# A Minibinder and a Fungal Esterase-Family Domain: Side Chains at the Interface

The target is a phospholipase/carboxylesterase/thioesterase domain-containing protein from Sordariomycetes.

Target sequence: MGRPPTTQDFLPILPSHPAYRPPPNSPPPTTCEPWITLIPPPSPPIRAILILLHGLGDTERPFAHVARNLSLPGVFCISLRGVSRLPSFLLPPGPADPSGQGGPEGFHWGDDLKFSAKGLDDDPGFAKAREWIVEKVIGQVLVGECKFEWGEVMMFGFGQGGSVALGVARGLEVSARVVDVTEGEKKDVNKRRTLKGVVSIGGALPPSMVPSVSARLKAKVPVLVCCGRQSQAVDEDAVDTLEEEFEKVKVVRWNKPDDGMPQNRDEMLPVMEWFADRLRGPSPWV

Starting binder sequence: MSRMERVFADPRATLVDKFLFLALLAQEIFRNPDEALVEDLGRGIDRFAELAKGAPRFTTSLRTLFGMLERRYPTIKRNVAAARARR

Structure prediction before any mutation:
Amino acid sequence: MGRPPTTQDFLPILPSHPAYRPPPNSPPPTTCEPWITLIPPPSPPIRAILILLHGLGDTERPFAHVARNLSLPGVFCISLRGVSRLPSFLLPPGPADPSGQGGPEGFHWGDDLKFSAKGLDDDPGFAKAREWIVEKVIGQVLVGECKFEWGEVMMFGFGQGGSVALGVARGLEVSARVVDVTEGEKKDVNKRRTLKGVVSIGGALPPSMVPSVSARLKAKVPVLVCCGRQSQAVDEDAVDTLEEEFEKVKVVRWNKPDDGMPQNRDEMLPVMEWFADRLRGPSPWV
Amino acid sequence: MSRMERVFADPRATLVDKFLFLALLAQEIFRNPDEALVEDLGRGIDRFAELAKGAPRFTTSLRTLFGMLERRYPTIKRNVAAARARR
């Protein structure tokens, strides 16, 4: 059972955030915002961590609002800022952020922005995002310092953020076999770190994050994917891939055509039911 | 022929090339407010939207970025009008 994380727990990892670029000669930061936004639950005790990943071109702020509106009992929410900045020419001119902080900014999770004759690559690689989330946010801070278990962490992502959430969760459950050639034995070095759950809104598992190991087991993490009726991102092939890689996949197709965030009770209901199922009370003996 | 019309008429310009041109044009307008450029941007946005409807390679990421530009156009137009009024 981990302790609630604080700003101080995250300050040491801020310099490793790939998009963190403080002005020259700046004093050490005293807050982890806006890179890492903490949204504690309305009431203790802490039962789970929920990491929220925004979509391409967005920021951590809208998902901080989503976290507050979800108001999940005992769930400590963390809204992360994307690991890569959009180039300035892709940020359409407009009024400054209504909060009064800086000009327009937009972030993403890809290692770069890859333009090709076919379009803007939906799978540019997510190694920077995976390393930041897995090694720094979860591994070093939540597990290492705050003493949470991997199975106490959930992820919620929109679009590209959903794709990253799925890919991170899948990669945490890759079994590796180590063959001791001197003795001819096989040792199964299981690095299975099963998350509590993953929600993806309109994001599919990126091909670059599908394990290449031919003799692998499906990931056990429960997965919810929500999408519109005409979703191009979560098509039949995307669902087939999810079912090949994960044991427990639920797909909800909303009555709307697009993959937008849920906007009404009918769209929210399956999400809240899924969370309720994930958050069923702990066993008294564990 | 405007720069936008030249880019969109060029058979070698991909859908991505056309989008990148529009993004750069919007940034140029921000630095150098000009009513003719705003009109050119508006026409370019409309043309791109039509091309995207028929494009089998219109990726989710490109659609998202184009949507951001499209939603900002009214503000870009207002800013140019305001800059002209101050002259």

Every structure and every binding effect described here is a computational prediction; none has been measured in a laboratory.

## 1. S61W

The first mutant replaces S61, in the binder's helix 4, with tryptophan. In the parent, here the starting design, S61 touches the target's L120 and makes two hydrogen bonds to the target's D122, one of them through its own backbone. The change puts a large aromatic ring where a small hydroxyl-bearing side chain was.

The mutant is inferior to the parent by the score, so S61 stays. The prediction gives no reliable placement for the mutant, leaving no new contacts to compare. A likely reason is size: tryptophan is far bulkier than serine, and it also lacks the hydroxyl group.

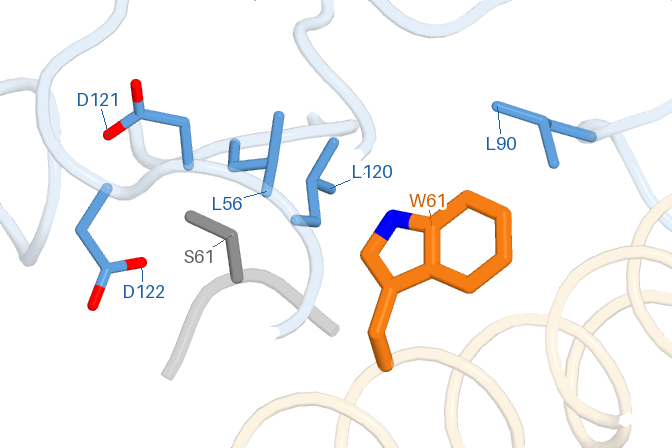
Binder change S61W modelled on the parent's pose, with the old side chain in gray, the new one in orange, and target residues L56, L90, L120, D121 and D122 in blue. The close-ups each come from a single predicted structure, whose polar contacts are dashed; the text follows the consensus of the predictions, so the two can differ.

## 2. R72W

R72 also lies in helix 4 of the binder, where it rests against the target's P92. This mutant exchanges its long, positively charged side chain for the flat aromatic ring system of tryptophan.

Predicted affinity rises by a large margin, and R72W is carried forward into a new parent. W72 keeps the contact with target P92, adds P93, and its side chain hydrogen-bonds to the backbone of P93. Elsewhere, binder A26 gains contact with P93 and L62 with target G119, while T59 loses its contact with L120. The gain probably owes something to aromaticity, since aromatic rings commonly pair well with proline.

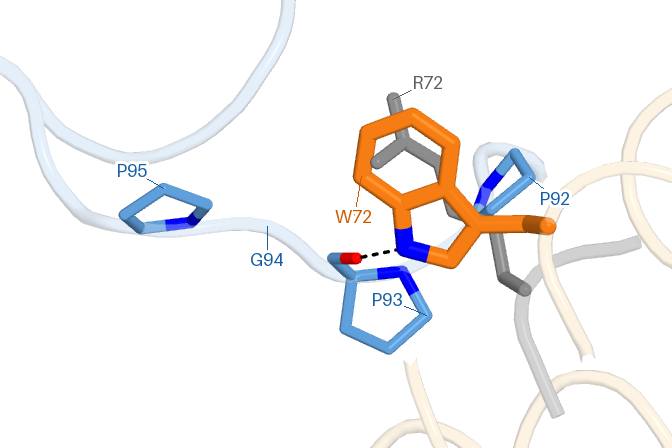
Binder change R72W beside target residues P92, P93, G94 and P95.

## 3. A26L

A26 sits in the binder's helix 2 and, in the parent that now carries W72, touches the target's P93. Leucine in its place offers a larger greasy side chain to the same proline-rich loop.

The mutant is predicted to bind worse, and the parent keeps A26. Yet L26 reaches both P92 and P93 of the target, and binder F19 gains contact with F115; the only listed loss is between binder F30 and target G94. These contacts do not account for the result. Leucine's extra size may be poorly accommodated here, but that is only an inference.

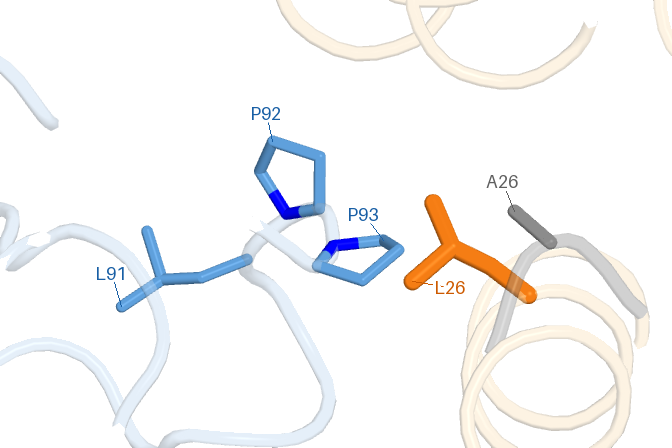
Binder change A26L beside target residues L91, P92 and P93.

## 4. L20V

This mutant shortens L20, a helix 2 residue of the binder that makes only light contact with the target's F89 and L90. Valine is smaller but just as nonpolar.

By the score, mutant and parent are practically level, so the parent is kept with L20. V20 still contacts F89, though L90 is no longer among its partners. Because both side chains are nonpolar, the swap probably preserves the character of the contact, and the slight reduction in size seems to matter little.

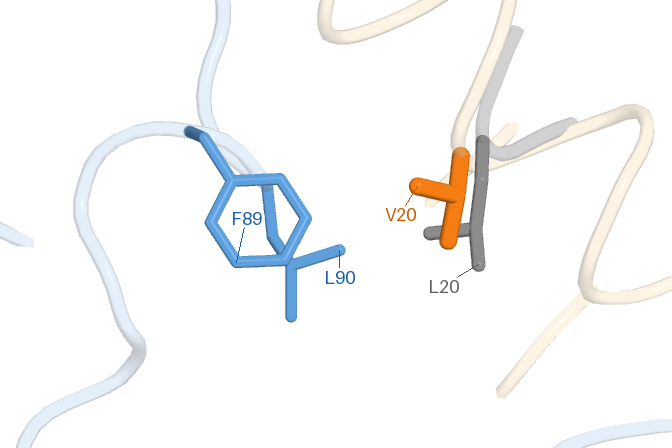
Binder change L20V beside target residues F89 and L90.

## 5. F19L

Next to L20 in helix 2 is F19, which in the parent only grazes the target's L90. The change to leucine keeps the side chain nonpolar but removes its aromatic ring.

Predicted affinity falls sharply, and F19 is retained. No dependable arrangement of the mutant at the target is predicted, so its contacts cannot be read. The loss of aromatic bulk may be responsible, but the parent's faint contact with L90 does not by itself explain so large a drop.

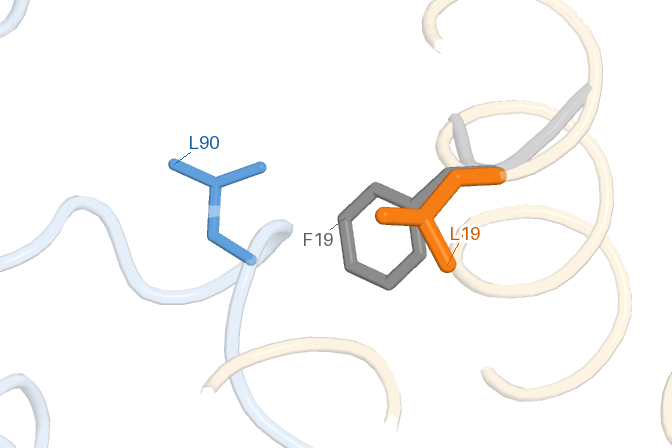
Binder change F19L modelled on the parent's pose, beside target residue L90.

## 6. R63N

R63, in helix 4 of the binder, hydrogen-bonds to the target's Q232. Asparagine is also polar, but it is shorter and carries no charge.

The mutant scores about the same as the parent, which therefore remains in place with R63. N63 makes no lasting contact with the target, and the bond to Q232 is gone. That the score hardly moves suggests this single polar contact contributes little to the predicted binding.

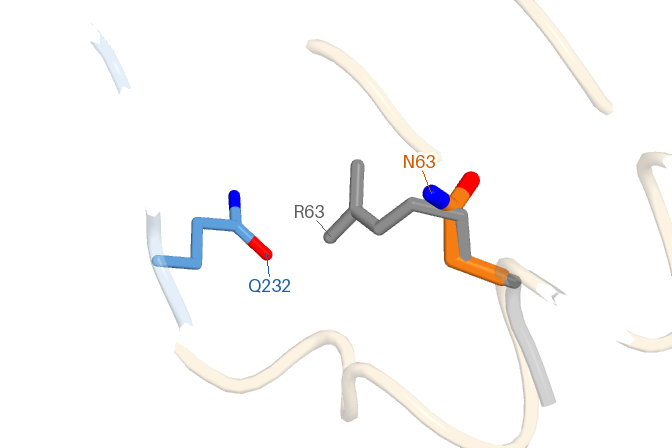
Binder change R63N beside target residue Q232.

## 7. A26W

Position 26 in helix 2 is changed again, this time from alanine to tryptophan. The parent's A26 touches the target's P93; the new side chain is much larger and aromatic.

The mutant is inferior by the score, and A26 stays once more. W26 contacts L91, P92 and P93 of the target, a wider set than alanine reaches, while binder I76 loses its contact with P93. As with leucine, more contact at this position does not bring better predicted binding. Bulk itself may be the difficulty, whether or not it is aromatic.

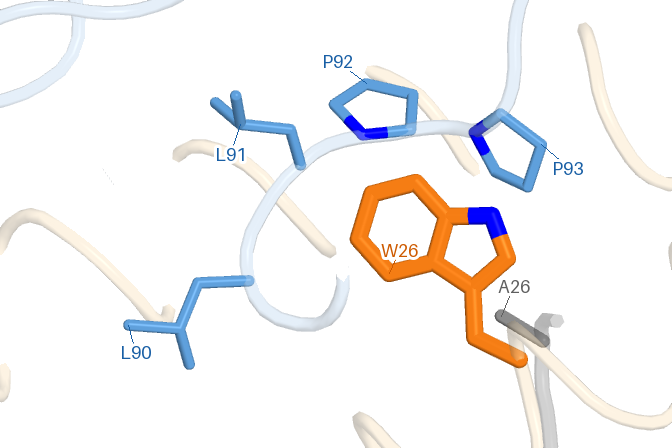
Binder change A26W beside target residues L90, L91, P92 and P93.

## 8. W72Y

Here the tryptophan at position 72 of helix 4 becomes tyrosine. The parent's W72 contacts the target's P92 and P93, and its side chain hydrogen-bonds to the backbone of P93. Tyrosine is a smaller aromatic residue that can also form hydrogen bonds.

Predicted affinity is essentially unchanged, and the parent keeps W72. Y72 reproduces all three interactions: contact with both prolines and the bond to the backbone of P93. The likely common factor is an aromatic side chain with a polar group, which both residues supply.

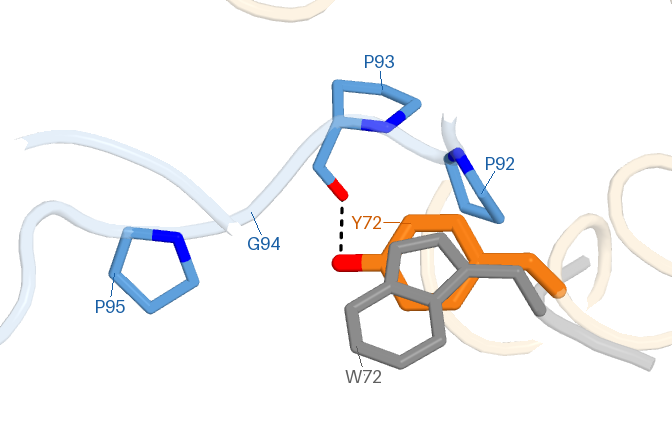
Binder change W72Y beside target residues P92, P93, G94 and P95.

## 9. A23N

A23, in the binder's helix 2, lightly touches the target's F89. Asparagine brings a modestly larger side chain with a polar amide.

This mutant is superior to the parent by the score, and A23N joins R72W in the new parent. The N23 side chain hydrogen-bonds to the backbone of both F89 and L90 in the target. In addition, binder T14 meets A117, T59 regains contact with L120, and R57 comes close to K118, a residue of like charge. The new polar bonds plausibly help, although the other shifts may contribute too.

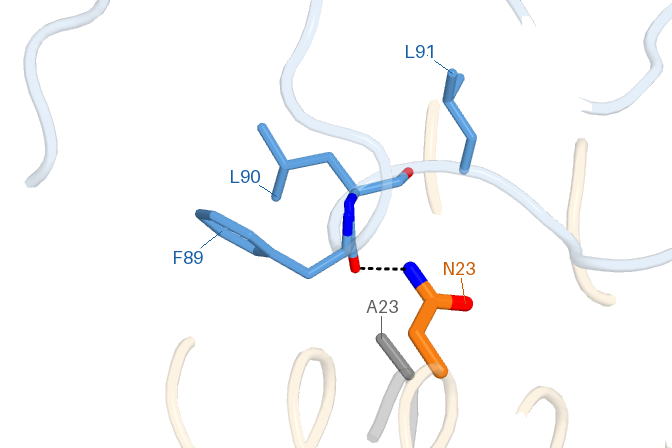
Binder change A23N beside target residues F89, L90 and L91.

## 10. S61L

Position 61 in helix 4 returns, now with leucine replacing serine. The parent's S61 touches the target's L120 and holds D122 with two hydrogen bonds, one from its backbone. Leucine is nonpolar and larger, though smaller than tryptophan.

The mutant is predicted to bind far worse, so S61 remains in the parent. Again the model offers no trustworthy placement, and new contacts cannot be described. Leucine and tryptophan share two features that could explain their poor showing here: both are bulkier than serine, and both lack its hydroxyl.

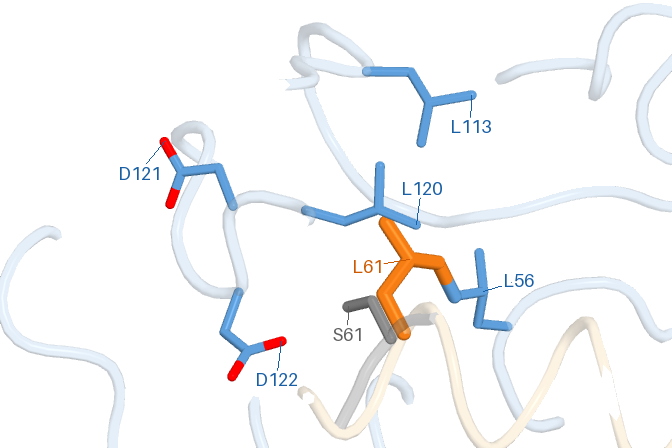
Binder change S61L beside target residues L56, L113, L120, D121 and D122.

## 11. L69F

L69 is a helix 4 residue of the binder with only a faint contact to the target's P92. Phenylalanine keeps the position nonpolar and adds an aromatic ring.

The score shows no meaningful difference, and the parent goes on with L69. F69 makes a firmer contact with P92. At the same time, two side-chain hydrogen bonds to the target's backbone disappear: N23 to L90, and Q27 to S88. The gain and the losses may offset one another, which would fit the level result.

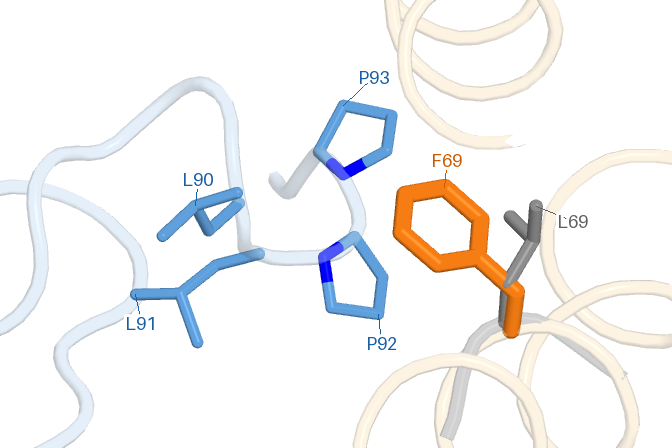
Binder change L69F beside target residues L90, L91, P92 and P93.

## 12. T59D

T59 lies in a binder loop just before helix 4. It touches the target's L120, and its side chain hydrogen-bonds to that residue's backbone. Aspartate replaces its neutral hydroxyl with a negative charge.

Predicted affinity falls, and T59 is kept. D59 contacts G119 instead, while binder S61 gains L56 and W72 gains P104. The bonds to target D122 vanish: the backbone bond from T60 and both bonds from S61. A negative charge introduced close to the residues that hold acidic D122 is a likely cause.

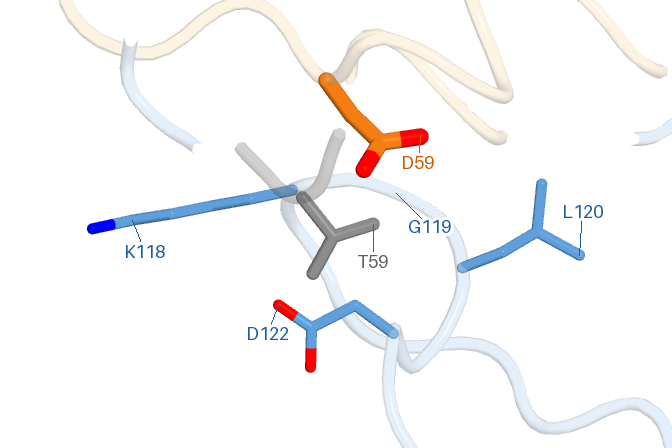
Binder change T59D beside target residues K118, G119, L120 and D122.

## 13. L69K

At position 69 of helix 4, lysine now takes the place of leucine. The parent's L69 has just a slight contact with the target's P92; the new side chain is long and positively charged.

The mutant is far inferior by the score, and L69 stays. It has no reliable predicted placement, so no replacement contacts can be named. Since phenylalanine is tolerated at the same position, lysine's charge is the more probable problem.

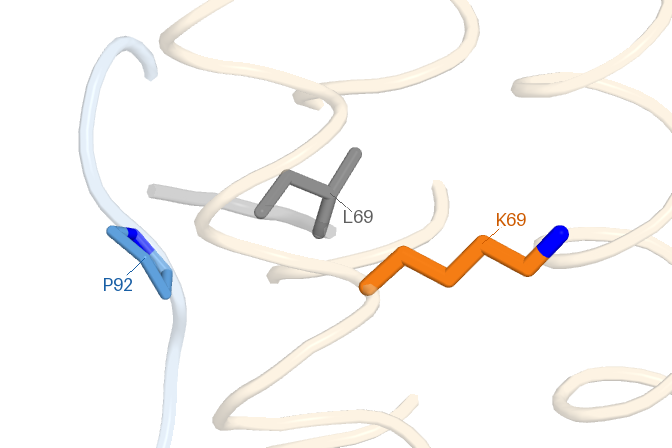
Binder change L69K modelled on the parent's pose, beside target residue P92.

## 14. M68D

M68, the neighbouring helix 4 residue, contacts the target's G57 and P92. Aspartate is shorter and exchanges a flexible nonpolar side chain for a negative charge.

The mutant is predicted to bind much worse than the parent, which retains M68. Its position on the target cannot be predicted with confidence, so its contacts are unknown. Placing a charge where a nonpolar side chain meets glycine and proline is probably unfavorable.

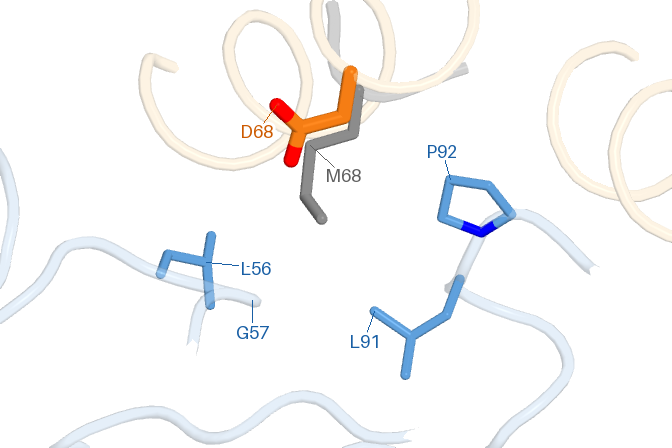
Binder change M68D modelled on the parent's pose, beside target residues L56, G57, L91 and P92.

## 15. L24R

L24 is in helix 2 of the binder, but in the current parent it has no lasting contact with the target. Arginine makes the position longer and positively charged.

Predicted binding is about equal, and the parent continues with L24. R24 finds no steady partner on the target either. The one listed difference is elsewhere: binder R57 is no longer close to the like-charged K118. With no direct contact before or after, the position probably has little influence on the predicted interface.

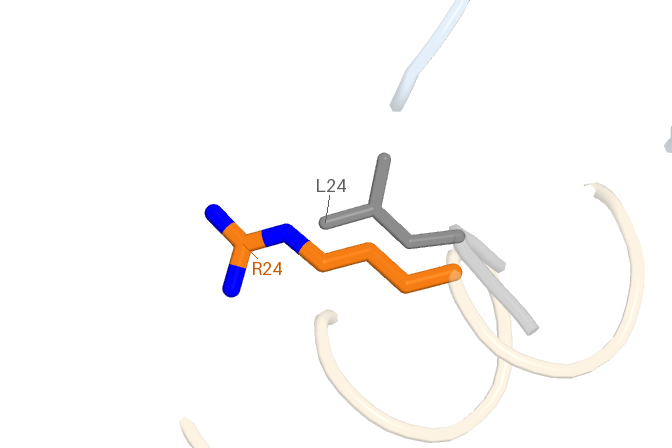
Binder change L24R, with no target residue close enough to be drawn.

## 16. R57E

R57 sits in a binder loop near the target's K118, so two positive charges lie close together. Glutamate reverses the charge on the binder's side.

The mutant is predicted to bind better than the parent, and R57E is adopted. E57 contacts K118, now as its opposite charge. Binder F19 gains L90 and F115, and L20 gains F115. Against this, N23 loses its side-chain bonds to the backbone of F89 and L90, and A26 loses P93. Replacing repulsion with attraction is the likeliest reason for the improvement.

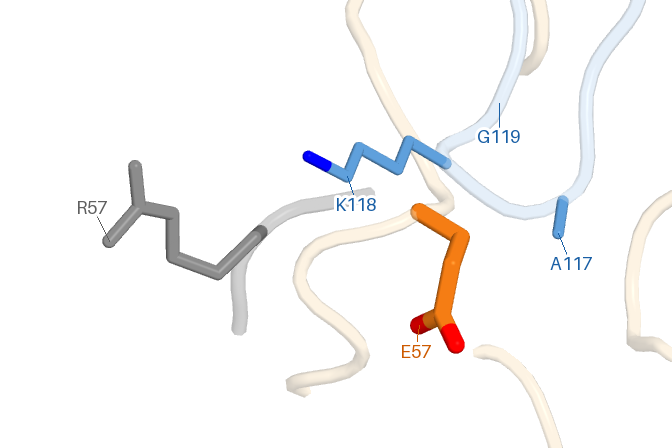
Binder change R57E, with the old binder laid onto the new pose, beside target residues A117, K118 and G119.

## The resulting design

The overall best design is this last mutant, which combines R72W, A23N and R57E. Its predicted affinity is far above that of the starting design.

Final binder sequence: MSRMERVFADPRATLVDKFLFLNLLAQEIFRNPDEALVEDLGRGIDRFAELAKGAPEFTTSLRTLFGMLERWYPTIKRNVAAARARR

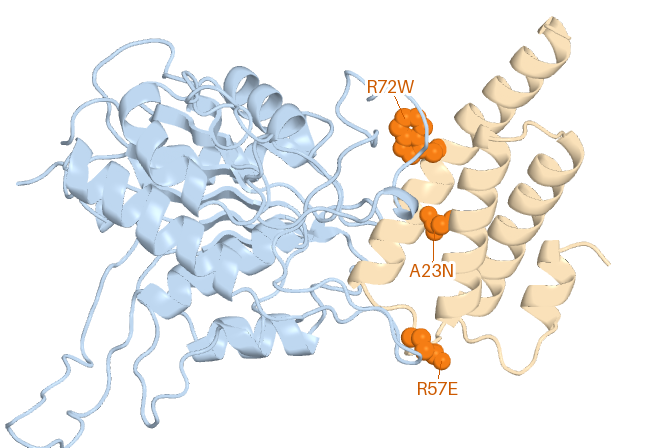
The whole final complex, with the target in pale blue, the binder in pale orange, and the side chains that differ from the start as orange spheres.

## What this target wants from a binder

The predictions favor a binder that treats this surface as several distinct patches. At the target's P92 and P93, position 72 calls for an aromatic side chain with a polar group: tryptophan is far better than arginine, and tyrosine does about as well. Nearby, position 69 accepts leucine or phenylalanine but not lysine, and methionine at 68 is strongly preferred to aspartate.

Along helix 2, phenylalanine at 19 should be kept, while position 20 tolerates either leucine or valine. Position 26 favors small alanine over leucine or tryptophan, even though the larger residues touch more of the target. Asparagine at 23 is favored over alanine, but its bonds to the target's backbone are absent from the final model, where it contacts L90 instead, so their importance is uncertain.

Around the target's L120 and D122, serine at 61 and threonine at 59 are favored. Bulky nonpolar residues at 61 and a negative charge at 59 are best avoided. Yet a negative charge is favored at 57, opposite K118: charge has to match the immediate neighbour. Positions 63 and 24 appear more permissive, judging by the one substitution tried at each.